# Reading a CheY interface through nanobody mutations

A leucine sits among charged side chains on one helix of our target, the chemotaxis protein CheY from Verrucomicrobiota. What should a nanobody offer such a surface? Every structure and outcome here is computationally predicted, and none has been tested experimentally.

Target: MSSPRTILLTDDEPHIRKFIGLVLRQFDQPRILEAADGAIAVQLYAQEKPDLVLLDVNMPNLDGLQALAQIKQHDPDALVVMLTSLANRHTVEECLRLGAADYIRKDTPRDELTARFQEIISDCFGEQPVPPV

Starting nanobody: QVQLQESGGGLVQAGGSLRLSCAASGTIRSGRLRGWYRQAPGKEREFVATIFFSGFTLYADSVKGRFTISRDNAKNTVYLQMNSLKPEDTAVYYCAVSRNLLEPPDYWGQGTQVTVSS

This is the structural model for those sequences.
């Protein structure tokens, strides 16, 4: 039996996590770990070794830049995609320089967001069937 | 294991253009950056350009507006279009795969010589 694909979804807003979680479940029902702040995200990464991290830029306690740096220090091969609410360009560029694979705007329309995750998941986990419907 | 092979280098006069290609064999993880570095004689290897998974691009200040990085995912190939070449661009150009821009690349190609004559 194969292990389920595991995604760590990090955002301090529960409504955002619920929305993105619903979109992600379209891709063969991955195991979704949730974190409400960067410190929890770093801890869960070390414990669970998720295949993909979705990481909010602006969070309490430990922000997305700090969490990215710690995750990449722990595991240089970590696949981290930043989530942003139109964060300033400088912060997004720093995340990319530190090794985030990309970023996605949280206000991306549902259909476009689904397409972006399809690309990321296909590249991360290999070829997938068309989404179930 | 990843192997990188550059091509397209050569001798060109100042103001001319060249297009470098980098074909990859093997699997590159989606979170890795593909890019170009160069090394002039007697100098350290320096960053030139990179392209992110999203298609976002970054360039060294010395090449902005003259060089363009692009890719063809079907061919597992990255390109560097070099326009308005200057003698200062003379170097061995290397294709590379890295985890981020702050650490040395994990994989390097063999390099291709670009020589810009005045």
């Amino acid at each position: 039996m194969s292990s389920p694909r595991t995604i760590l979804l990090t955002d301090d807003e529960p409504h955002i996590r619920k929305f993105i979680g619903l979109v992600l479940r379209q891709f063969d029902q991955p195991r979704i770990l949730e974190a409400a702040d960067g410190a929890i995200a770093v801890q869960l990464y070390a414990q669970e070794k998720p295949d993909l991290v979705l990481l909010d830029v602006n969070m309490p306690n430990l922000d997305g830049l700090q969490a990215l740096a710690q995750i990449k220090q722990h595991d240089p091969d970590a696949l981290v995609v930043m989530l942003t609410s139109l964060a300033n360009r400088h912060t997004v560029e720093e995340c990319l320089r530190l090794g985030a694979a990309d970023y996605i705007r949280k206000d991306t329309p549902r259909d476009e967001l689904t397409a972006r995750f399809q690309e990321i998941i296909s590249d991360c986990f290999g070829e997938q069937p068309v989404p179930p419907v | 294991q990843v192997q990188l092979q550059e091509s397209g280098g050569g001798l060109v006069q100042a103001g001319g253009s060249l297009r470098l290609s980098c074909a990859a064999s093997g699997t590159i993880r989606s979170g890795r950056l593909r890019g170009w570095y160069r090394q002039a004689p007697g100098k350290e290897r320096e960053f030139v350009a990179t392209i992110f998974f999203s298609g976002f691009t970054l360039y060294a200040d010395s090449v902005k507006g003259r060089f363009t990085i692009s890719r063809d995912n079907a061919k597992n190939t990255v390109y560097l279009q070099m326009n308005s070449l200057k003698p200062e661009d003379t170097a061995v150009y290397y294709c590379a795969v890295s985890r981020n821009l702050l650490e040395p690349p994990d994989y390097w190609g063999q390099g291709t010589q670009v020589t810009v004559s005045s």

Numbering is sequential along each chain, with no antibody scheme. Mutations are always in the binder, and each step is compared with the current lead, initially the starting nanobody.

## R32L

Q: What does R32L do in CDR1?

A: The ranking hardly moves, so the lead stays. The arginine's salt bridge to target D77 disappears, and leucine only grazes target D123. The binder shifts and finds contacts with target R116 and Y103, which may compensate.

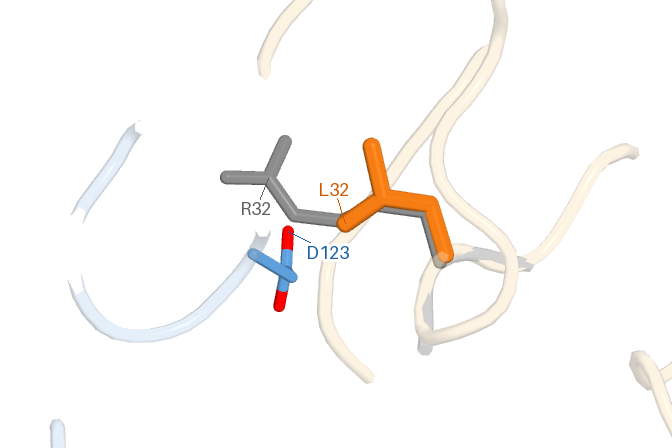
R32L near target D123, with the old binder overlaid on the new pose: old side chain gray, new one orange, target residues blue. Dashes in these pictures mark polar contacts in a single prediction; only those that persist from model to model count as bonds in the text.

## R99K

Q: Does R99K in CDR3 matter?

A: It ranks about level and is not kept. Arginine only brushes target P76 and D77, whereas lysine forms a salt bridge with D77. A new ion pair need not improve a design.

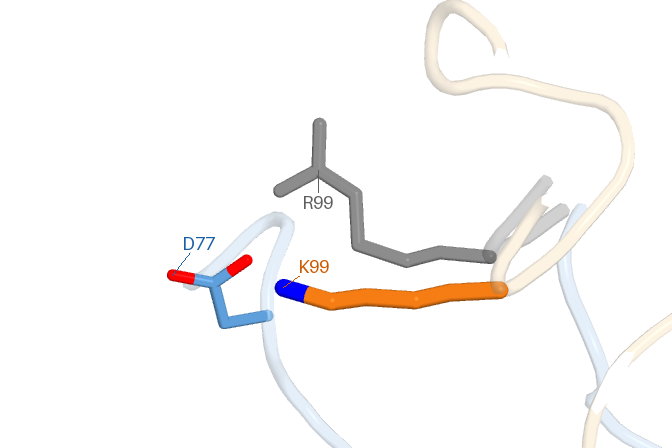
R99K beside target D77, with the old binder overlaid on the new pose.

## S54G/N100V

Q: What about S54G/N100V, in CDR2 and CDR3?

A: The pair ranks worse and is dropped. Binder S54 hydrogen-bonds to target D102, while binder N100 skims target R97 and G99. The variant cannot be placed reliably. Losing the serine hydroxyl may hurt, but either mutation could be responsible.

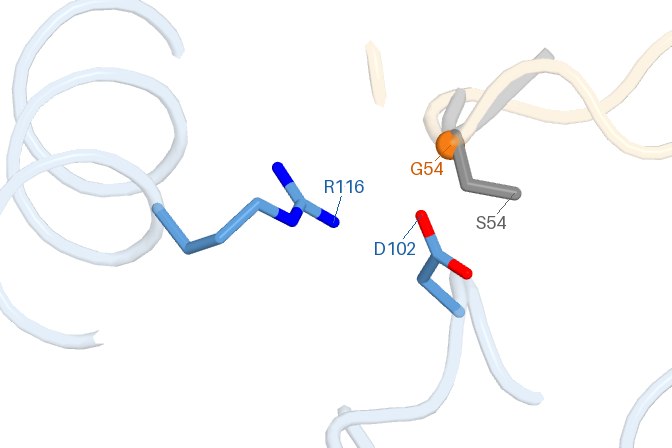
S54G with target D102 and R116, the variant overlaid on the earlier pose.

## N100K/L101M

Q: How does CDR3 take N100K/L101M?

A: This is a poorer predicted binder, and the lead stands. Both original residues lie loosely against target R97, and the variant's placement is uncertain. Lysine near that arginine could be repelled, though its effect cannot be separated from methionine's.

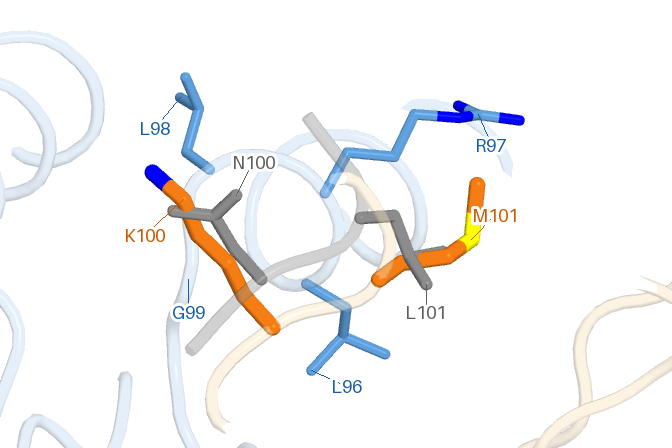
N100K/L101M with target L96, R97, L98 and G99.

## G31K/S54N

Q: And G31K/S54N, spanning CDR1 and CDR2?

A: It ranks worse and is set aside. Binder G31 makes glancing contact with target L79 and A101, and binder S54 bonds to target D102. Both replacements are larger and might crowd the interface, but no dependable pose emerges to show this.

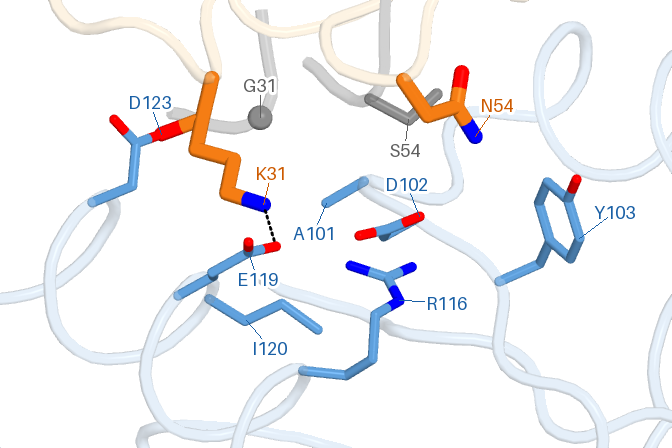
G31K/S54N with target residues including A101, D102 and D123.

## F53L

Q: What follows from F53L in CDR2?

A: The ranking is essentially unchanged, as is the lead. Phenylalanine rests against target E119, I120 and D123; leucine keeps only D123, while binder R71 gains a salt bridge to target E119. The ring appears dispensable here.

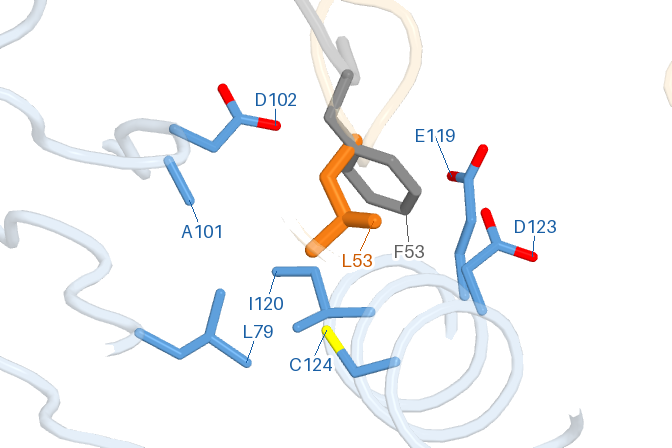
F53L with target residues including E119, I120 and D123.

## S30R/N100D

Q: Where does S30R/N100D, in CDR1 and CDR3, leave us?

A: It ranks better and becomes the current lead. Binder D100 forms a salt bridge with target K72 and lies against target G99, which asparagine only skimmed. Binder R30 gives up serine's hydrogen bond to the backbone of target D123, and binder R32 loses its bridge to target D77. The new charge pairing is a plausible cause, but this step isolates neither mutation.

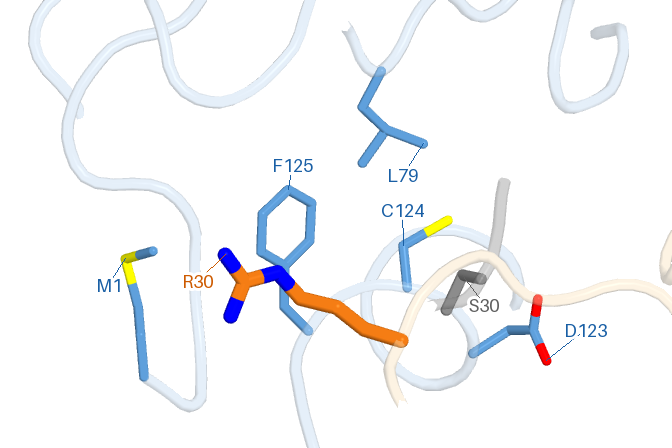
S30R with target residues including L79, D123, C124 and F125.

## F56G/D100T

Q: What happens with F56G/D100T, in CDR2 and CDR3?

A: The design ranks far worse and is discarded. Binder F56 covers target R89, V92, E93, L96 and Y103, and binder D100 pairs with target K72. Ring and charge vanish together, leaving no trustworthy pose and no way to divide the blame.

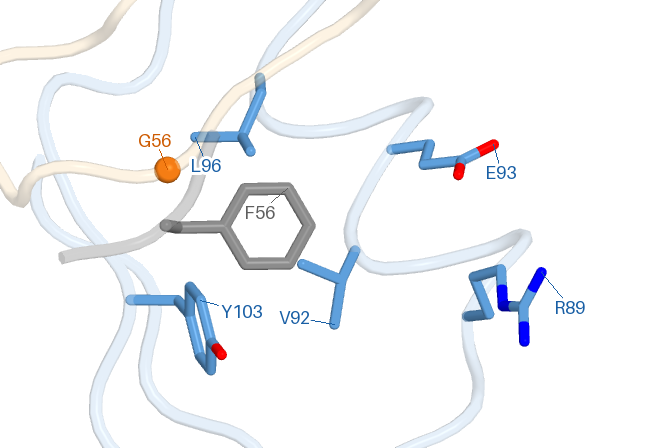
F56G with target R89, V92, E93, L96 and Y103.

## L58G

Q: What is the effect of L58G in CDR2?

A: It gives a much poorer predicted binder, so the lead holds. Leucine leans on target E93; with glycine, the docking becomes uncertain. Even a glutamate offers carbon to pack against, and glycine may also loosen the binder's backbone.

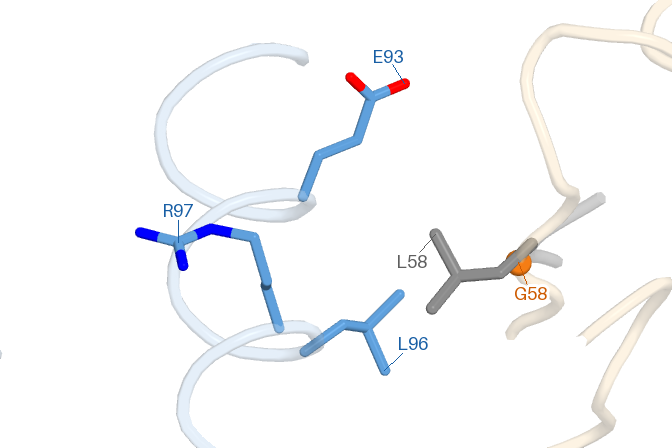
L58G with target E93, L96 and R97.

## S54Y

Q: How does S54Y fare in CDR2?

A: Far worse in the ranking, and it is not retained. Serine hydrogen-bonds to target D102 and touches target Y103, while the tyrosine variant has no reliable placement. Glycine and asparagine also appeared in poorer designs, so this spot probably suits a small hydroxyl.

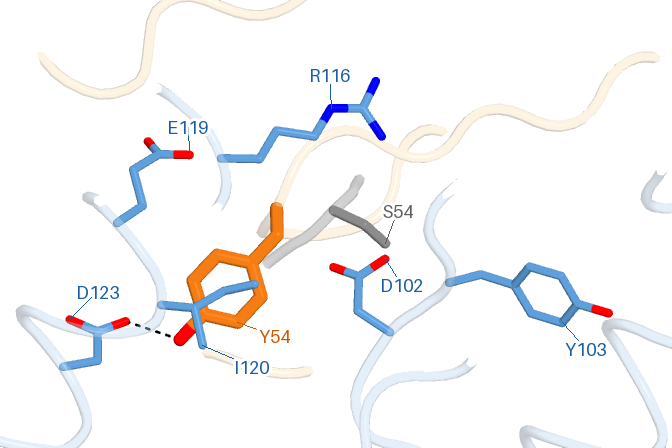
S54Y with target residues including D102, Y103 and R116.

## F52I

Q: What comes of F52I, also in CDR2?

A: It ranks far better and takes over as the current lead. Isoleucine keeps target L96 and D102, trading target A101 for Y103. Backbone hydrogen bonds from binder F53 and S54 to target D102 go, but binder R30 reaches target L79 and the backbone of target D77. A compact, branched hydrophobe may let the loops seat more comfortably.

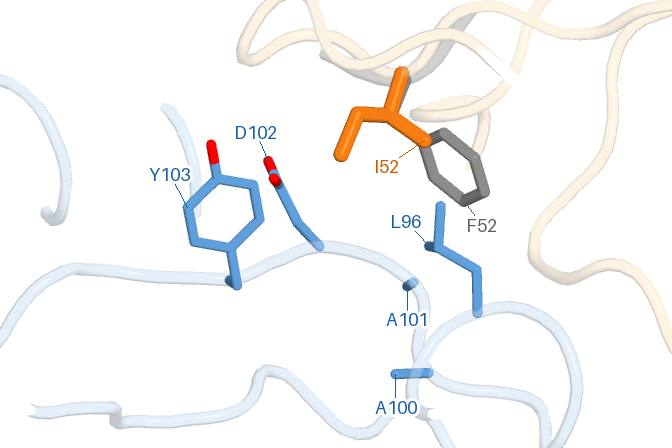
F52I with target L96, A100, A101, D102 and Y103.

## L33P

Q: What does CDR1 make of L33P?

A: The variant is a far poorer predicted binder and goes no further. Leucine sits against target A101, and with proline the pose is unresolved. Proline has shorter reach and no backbone NH, so packing and loop shape could both suffer.

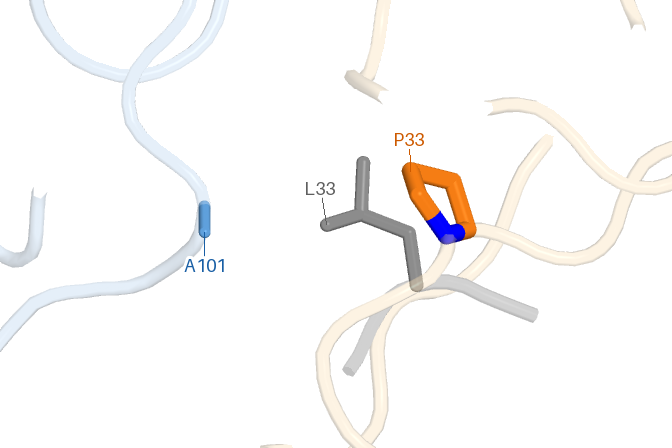
L33P beside target A101.

## F56L

Q: Returning to CDR2, what about F56L?

A: It ranks far worse, leaving the lead in place. The ring spans target R89, V92, E93 and L96, but leucine holds only L96. The binder shifts, and its R30 loses hydrogen bonds to target D77 and D123. Together with the glycine variant, this suggests that breadth matters here as well as hydrophobicity.

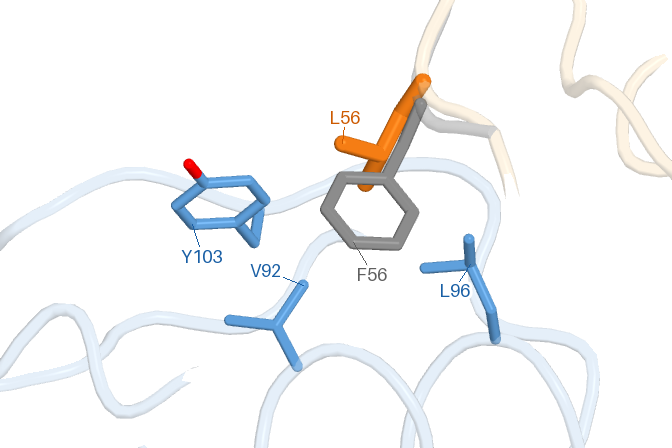
F56L with target V92, L96 and Y103, the old binder overlaid on the new pose.

## G31L

Q: What does G31L bring to CDR1?

A: A much better predicted binder, which is now the current lead. Glycine's backbone hydrogen bond to target D123 goes, and leucine makes no consistent target contact, so its own contacts cannot explain the gain. It may reshape the loop: binder R29 now meets target D123, and binder R30 touches target C124 and moves its hydrogen bond from the backbone of target D77 to that of D51.

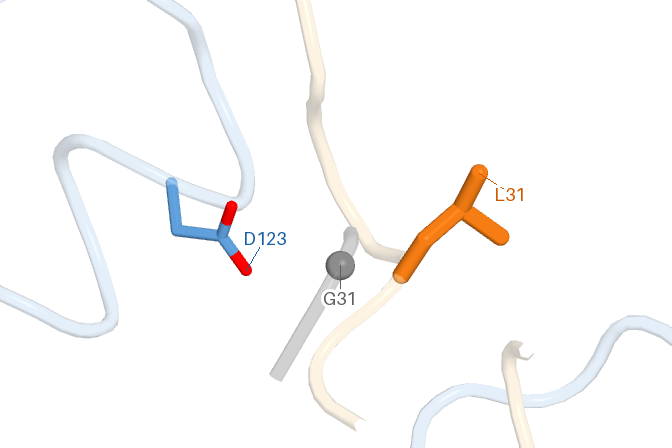
G31L near target D123.

## R30G

Q: Next door, what does R30G do?

A: It ranks worse, and arginine stays. Glycine preserves the backbone hydrogen bond to target D123 but loses the bond to target D51 and the packing against target L79 and C124. The long side chain evidently contributes in this lead.

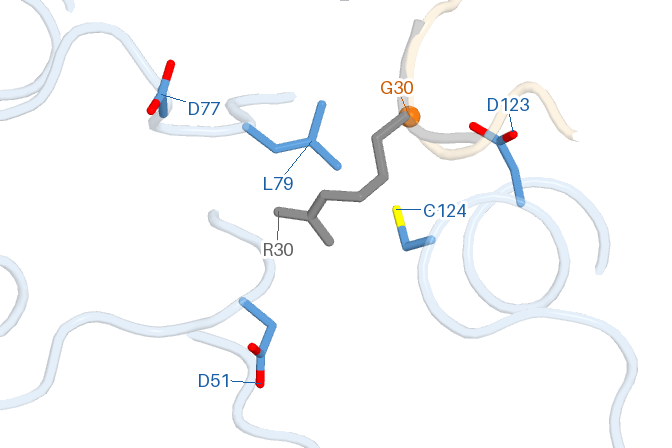
R30G with target D51, D77, L79, D123 and C124.

## L102F

Q: How does L102F play out in CDR3?

A: The design ranks far worse and is not adopted. Leucine nestles against target K72, L98 and G99, whereas phenylalanine meets target R97 instead. Binder R30 also loses target D51 and C124. The ring is probably too bulky for leucine's niche.

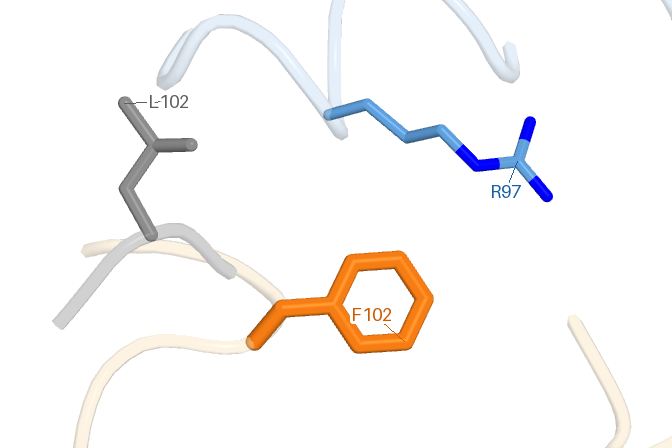
L102F beside target R97, with the old binder overlaid on the new pose.

## What this target wants

The best design carries S30R/G31L/F52I/N100D. It ranks far better than the start, and its interface is predicted with confidence.

Final nanobody: QVQLQESGGGLVQAGGSLRLSCAASGTIRRLRLRGWYRQAPGKEREFVATIIFSGFTLYADSVKGRFTISRDNAKNTVYLQMNSLKPEDTAVYYCAVSRDLLEPPDYWGQGTQVTVSS

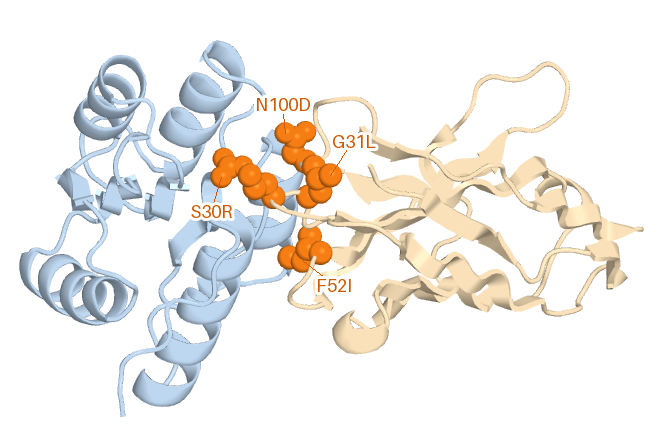
The final complex, with the target pale blue, the binder pale orange and the mutated side chains as orange spheres.

Around target L96, the predictions favor hydrophobes of particular shapes: compact I52, aromatic F56 and L58 on the binder. They also favor binder L33 against target A101, binder L102 by target L98, and the small hydroxyl of binder S54 at target D102.

Elsewhere they favor binder R30 reaching the backbone of target D51, with L31 beside it perhaps shaping the loop. An acid at binder position 100 complements target K72, though it was never tested alone. Binder R32 ends up paired with target D102, E119 and D123, but it tolerated a substitution early on, as did binder positions 53 and 99.

On the binder, the predictions argue against trimming positions 30, 56 or 58, placing proline at 33, or putting an aromatic ring at 54 or 102.